The target is chemosensory protein 12 from Cimicomorpha, or possibly one domain of it: MVWLLLCFLLFAAGRAEDMTQEDMEFYTRVFEEVDPDFILDNERILTSYLKCFYSEIECNAHAEVVKKSIPNVLATVCGRCSDKQKGIFKYSLNKFIPAHPKDWERILSIYDPTGEAWPKVKEFIES

The starting binder is a nanobody (VHH): QVQLVESGGGLVQPGGSLRLSCVASGFTTLAFLFADHGWFRQAPGKEREGLSLIEGISPSSTSYSDSVKGRFTISRDNAKNTVYLQMNSLKPEDTAVYYCVAILQTDQGRYEYWGQGTQVTVSS

The predicted pose of the binder on its target:
Amino acid sequence: MVWLLLCFLLFAAGRAEDMTQEDMEFYTRVFEEVDPDFILDNERILTSYLKCFYSEIECNAHAEVVKKSIPNVLATVCGRCSDKQKGIFKYSLNKFIPAHPKDWERILSIYDPTGEAWPKVKEFIES
Amino acid sequence: QVQLVESGGGLVQPGGSLRLSCVASGFTTLAFLFADHGWFRQAPGKEREGLSLIEGISPSSTSYSDSVKGRFTISRDNAKNTVYLQMNSLKPEDTAVYYCVAILQTDQGRYEYWGQGTQVTVSS
């Protein structure tokens, strides 16, 4: 989830005043180095991201960018993602959802409140 | 291979300031982000002393030993994989070798990395 949103943001974010040159360099490196299992296999790390998504804690800079991207990624089914990023998105949700179904329901309630995105996302990750 | 390299040490007069840098290489960007980063020092004939820590998961959470609180400030620049120690109001008793440390705690294990150290000498 994190790595897909980062790649999407770097590609889609042309707003220089919202990102410093140092931030752009940071996100470029993360794009090249992202391993979804680093987050998904580490409960403390995953929990900190989830709490950020729920607005329960202050987000670190990386998690805040990810959080801002969730509505667009869901609504477009990773529509601006590369093929590799779509594969990582599919892999990550197929691992996350069975392991954390209550958190997935909560993410959908916040970021897909009309329920319009989930059926399309579900069809994609099950294909 | 993770490597931590300190710089910025040297000779300074009492009351002066120095800024130490610790550049981390070999970390993935996320591993650097989530590691806890800190500074230790060791003076000749003394035990190694923990000075400051900045937590990876809660980056606004910093801590300081009583010996340096109010004089030293830890900070980090995630874009540069670098941790800093700003040292103000330096005293002769601050003379030591200063080490940075990174601690990555994961479900797979706890990994601890140390720099080689940089000398700080405070004398008139």

The site is largely helical. The binder's CDR1 loop lies against hydrophobic target residues, including Phe26, Val30, Phe38 and Ile45. CDR2 meets target Arg44 and Ser48, CDR3 reaches target Asn42, and part of the framework sits beside target Glu22, Phe26 and Arg29.

Residues are numbered sequentially along each chain, not by an antibody scheme. Each variant is compared with the parent, meaning the best design so far. All structures and outcomes here are computed predictions, not laboratory measurements.

## Variant 1: D107S

Can serine stand in for Asp107 in CDR3? D107S is disfavored by the calculation. The parent's aspartate rests against target Asn42, makes a backbone hydrogen bond with it, and also bonds to the backbone of target Glu43. The variant cannot be placed reliably, so it is only an inference that the shorter serine fails to maintain this arrangement.

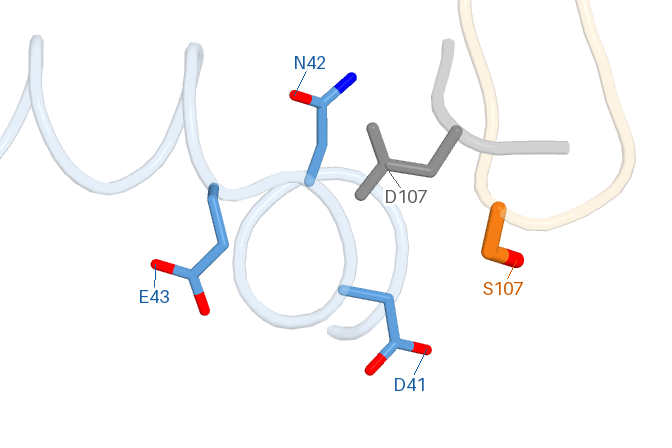
D107S is shown with the old side chain in gray, the new one in orange, and target Asp41, Asn42 and Glu43 in blue. The close-ups each come from a single predicted structure, whose polar contacts are dashed; the text counts only contacts that most of the models share.

## Variant 2: D107P

How does proline fare at the same position? D107P is predicted to be deleterious, and again no dependable pose emerges. Proline has neither a backbone NH nor a polar side chain. Since serine is also disfavored, the shared problem may be the loss of the carboxylate.

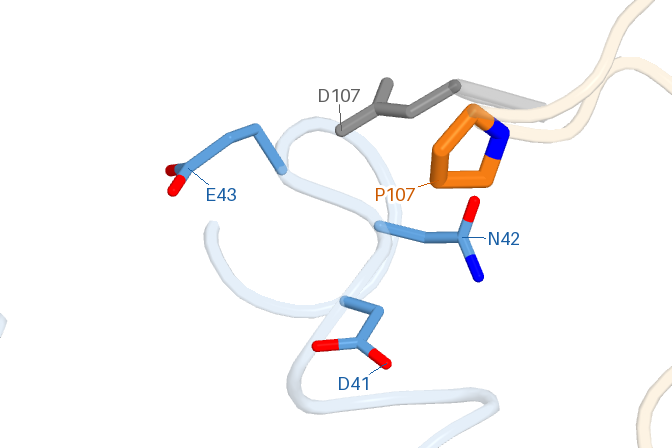
The D107P variant is laid onto the parent's pose, beside target Asp41, Asn42 and Glu43.

## Variant 3: T29D

What happens when Thr29 in CDR1 becomes aspartate? With T29D, the modelled interaction gets weaker. Threonine lies against target Phe26 and Val30 and hydrogen-bonds to target Glu33. The variant's placement is uncertain, but a negative charge would plausibly suit neither the hydrophobic neighbors nor the glutamate.

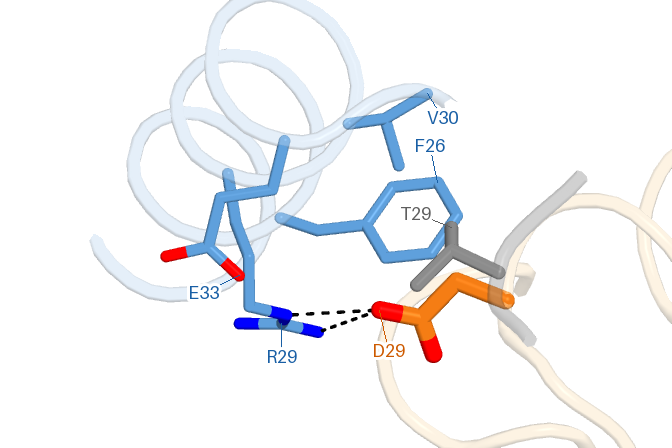
T29D appears with target Phe26, Arg29, Val30 and Glu33.

## Variant 4: F34N

What if Phe34 in CDR1 trades its ring for an amide? F34N is predicted to be beneficial and becomes the parent. Phenylalanine contacts target Ile45 and Tyr49, whereas asparagine sits against target Phe38 and Ile45 and hydrogen-bonds to target Asn60.

Elsewhere, binder Leu33 gains contact with target Phe26, and binder Pro59 with target Cys59 and Asn60, while binder Gln108 loses its hydrogen bond to the backbone of target Asp41. The smaller residue may both supply a polar partner and let CDR1 and CDR2 settle closer.

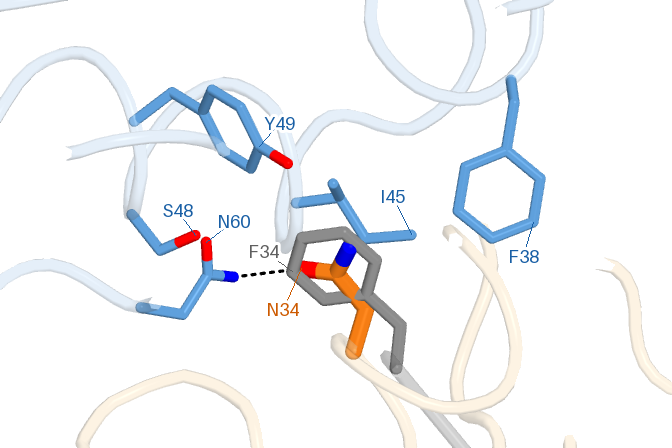
F34N is shown among target Phe38, Ile45, Ser48, Tyr49 and Asn60.

## Variant 5: P59N

Does asparagine suit position 59 in CDR2? The calculation disfavors P59N. Proline touches target Cys59 and Asn60, and asparagine keeps only the latter. In the framework, binder Ala79 loses its backbone hydrogen bond to target Arg29, although a like-charge pairing of binder Asp77 with target Glu22 also disappears. Proline's rigid ring may help shape the loop to this surface.

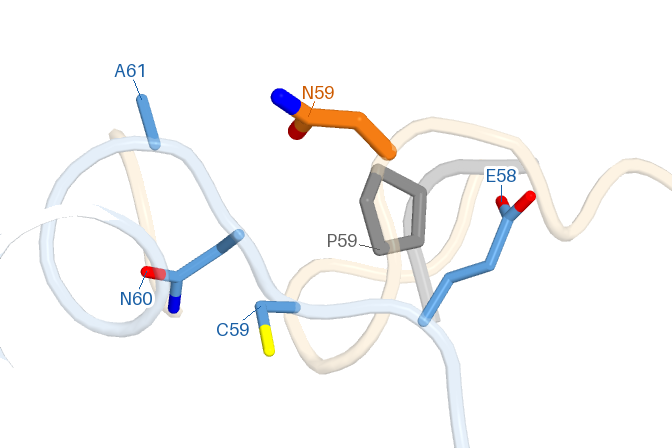
P59N is seen beside target Glu58, Cys59, Asn60 and Ala61.

## Variant 6: Q105D

What does a negative charge do at Gln105 in CDR3? Q105D is predicted to be neutral, and the parent stays. Glutamine lies along target Arg44, which the shorter aspartate only grazes, perhaps too lightly to profit from the opposite charge. Binder Gln108 regains its hydrogen bond to the backbone of target Asp41, with no net benefit.

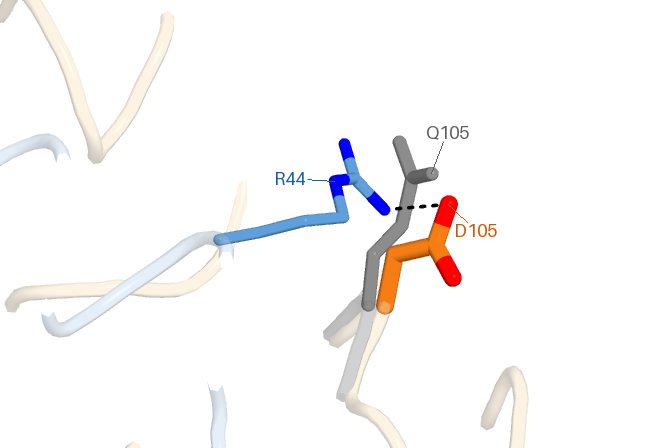
Q105D is drawn with target Arg44.

## Variant 7: L33Q

How does glutamine compare with Leu33 in CDR1? L33Q is predicted to be severely harmful. Leucine nestles against target Phe26, Ala61 and His62, and the variant has no trustworthy pose. A likely reason is that this spot needs a nonpolar side chain, since burying an amide is costly unless new hydrogen bonds replace those it makes with water.

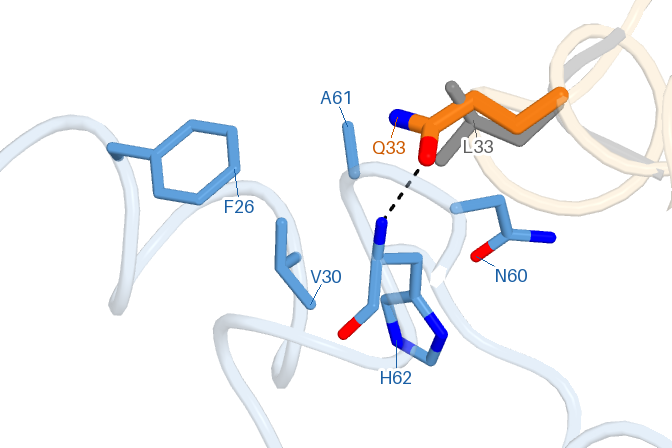
L33Q appears among target Phe26, Val30, Asn60, Ala61 and His62.

## Variant 8: L30I

Does the branching of Leu30 in CDR1 matter? L30I leaves the modelled interaction about the same and is not kept. Both isomers contact target Phe38 and His62, though only leucine reaches target Ile39. Among other shifts, binder Thr29 gains a hydrogen bond to target Arg29, and binder Pro59 exchanges target Cys59 for Glu58. Either hydrophobic shape seems adequate.

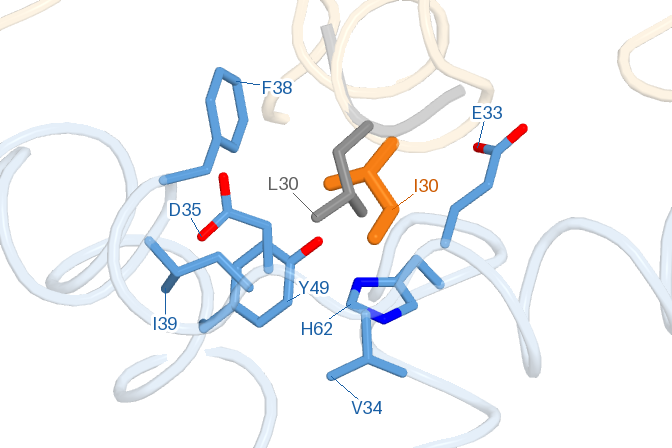
L30I is shown with nearby target residues, including Phe38, Ile39, Tyr49 and His62.

## Variant 9: Q105E

What about glutamate at position 105 in CDR3? The calculation is indifferent to Q105E, so glutamine remains. The longer acid forms a salt bridge with target Arg44, where glutamine simply makes contact, and binder Asp77 is no longer close to target Glu22. The attraction may be offset by the cost of taking water away from the charges.

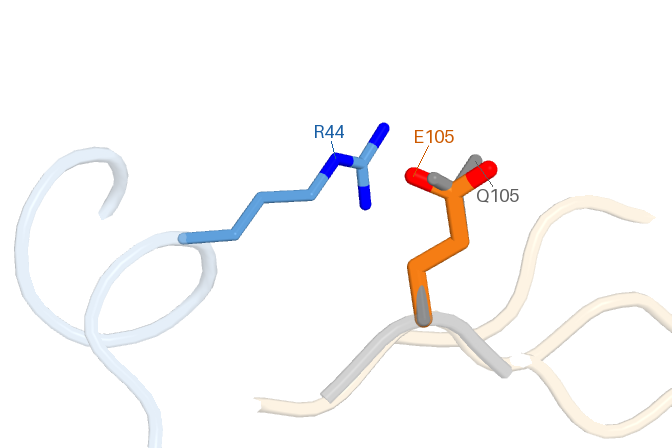
Q105E is pictured next to target Arg44.

## Variant 10: P59L

Can leucine take the place of Pro59 in CDR2? The modelled interaction gets weaker with P59L. Proline's contacts with target Cys59 and Asn60 give way to a glancing touch on target Glu58. With both a polar and a hydrophobic replacement disfavored, proline's compact shape or backbone constraint probably matters more than polarity.

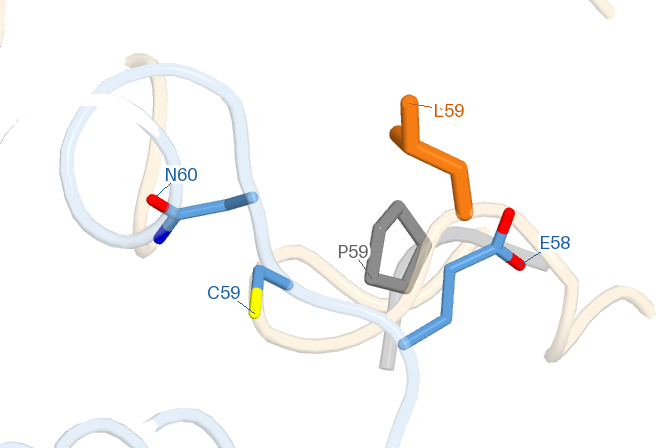
P59L is shown beside target Glu58, Cys59 and Asn60.

## Variant 11: I57V

What follows from trimming Ile57 in CDR2 to valine? I57V is predicted to be harmless, but offers no advantage and is not carried forward. The parent's isoleucine contacts target Ser48, and valine meets both Ser48 and Arg44, apparently filling a similar role. Binder Ala79 loses its backbone hydrogen bond to target Arg29 without an evident penalty.

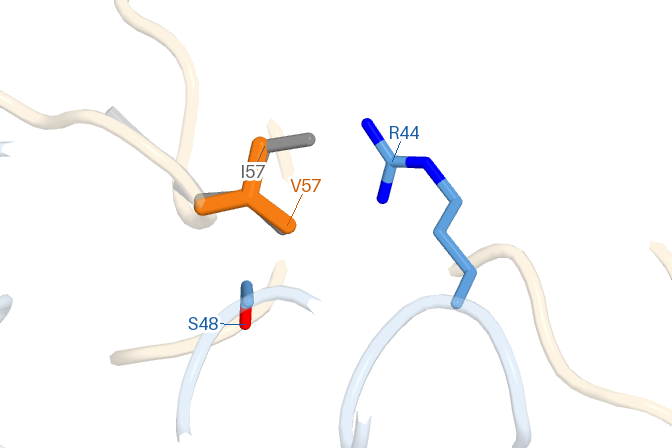
I57V appears with target Arg44 and Ser48.

## Variant 12: I57S

And if the binder's Ile57 becomes serine? I57S is favored by the calculation and becomes the parent. Where isoleucine rests on target Ser48, serine only brushes that residue and the target loop from Ile57 to Asn60.

The new bonds come from its neighbors. Binder Gly56 makes a backbone hydrogen bond to target Asn60, while binder Ser58 contacts the target's own Ile57 and bonds to the backbone of target Glu58. Binder Pro59 loses touch with target Cys59. A small, polar residue may let the loops approach each other in a way that branched isoleucine and valine do not.

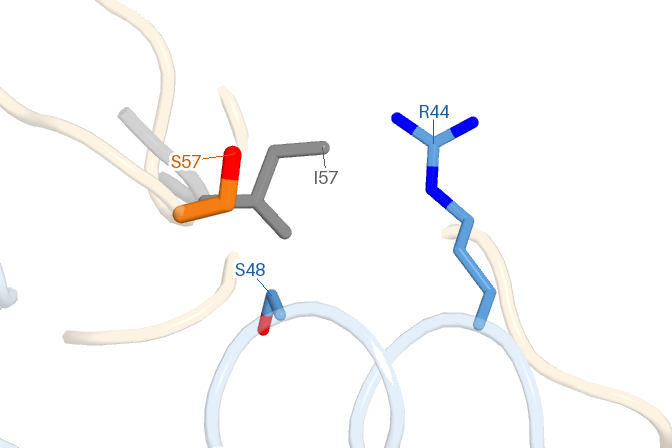
I57S is drawn with target Arg44 and Ser48.

## Variant 13: A31E

How does glutamate do in place of Ala31 in CDR1? A31E is predicted to be helpful, and the mutation is carried forward. Both residues lie against target Phe38, and no new salt bridge or hydrogen bond appears. Glutamate's methylene groups might cover more of the ring, but the contacts do not explain the gain.

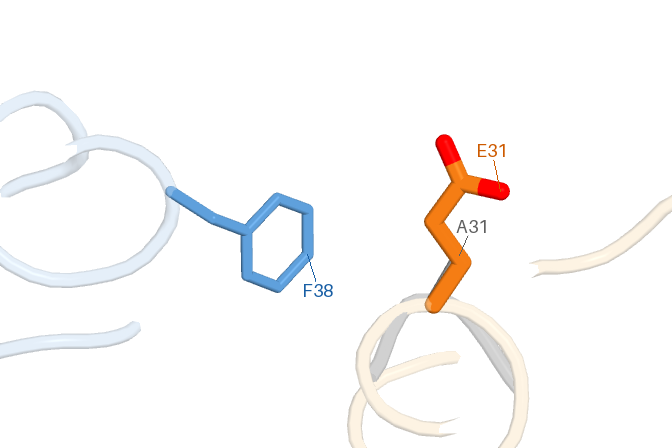
A31E is shown next to target Phe38.

## Variant 14: Q108S

Does shortening Gln108 in CDR3 make a difference? Q108S is predicted to be neutral, leaving the parent unchanged. Glutamine and serine each just skim target Asn42, which suggests that this side chain contributes little in the current pose.

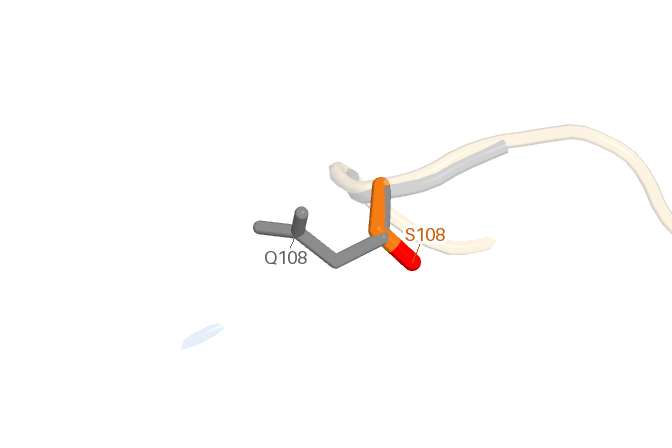
Q108S is shown with no target residue near enough to be drawn.

## Variant 15: T106S

What is the effect of removing the methyl group from Thr106 in CDR3? T106S is predicted to be deleterious, so threonine stays. Both residues contact target Asn42, and binder Asp107 even gains contact with target Glu43, so the contacts leave the decline unexplained. Threonine's branching may steady the loop.

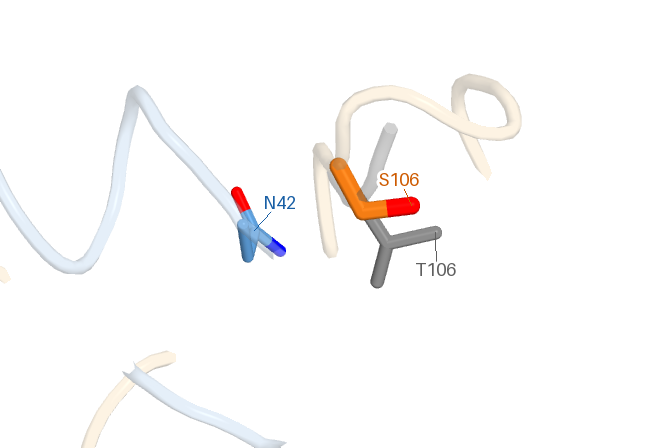
T106S is pictured beside target Asn42.

## The resulting design

The best design overall carries F34N, I57S and A31E: QVQLVESGGGLVQPGGSLRLSCVASGFTTLEFLNADHGWFRQAPGKEREGLSLIEGSSPSSTSYSDSVKGRFTISRDNAKNTVYLQMNSLKPEDTAVYYCVAILQTDQGRYEYWGQGTQVTVSS

The calculation favors it over the starting binder by a wide margin, with moderate confidence in the predicted interface.

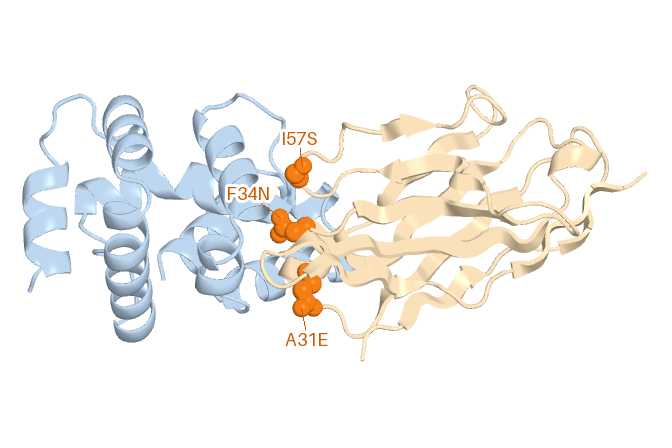
The whole final complex is shown with the target in pale blue, the binder in pale orange, and the side chains that differ from the start as orange spheres.

## What this target wants from a binder

In CDR1, the predictions favor hydrophobic contact with well-placed polar groups alongside. Binder Leu33 covers target Phe26, Ala61 and His62, and either leucine or isoleucine at binder position 30 serves against target Phe38. Binder Thr29 suits the mixed surface of target Val30 and Glu33. At binder position 34, asparagine is preferred to phenylalanine and hydrogen-bonds to target Tyr49 and Asn60 in the final model. At position 31, glutamate is preferred to alanine for unclear reasons.

In CDR2, they favor a small serine at position 57 and proline at 59, with neighboring residues hydrogen-bonding to target Glu58 and Asn60. In CDR3, they favor Thr106 and Asp107 against target Asn42, while binder positions 105 and 108 tolerate the polar replacements tried. Binder Leu104 and framework Asn78 and Ala79 also make contact, but no variant tests them.

Above all, the predictions argue against making binder Leu33 polar, as glutamine does. They also disfavor aspartate at position 29 and the replacements tried for Pro59, Thr106 and Asp107, and they give no reward for adding a salt bridge to target Arg44.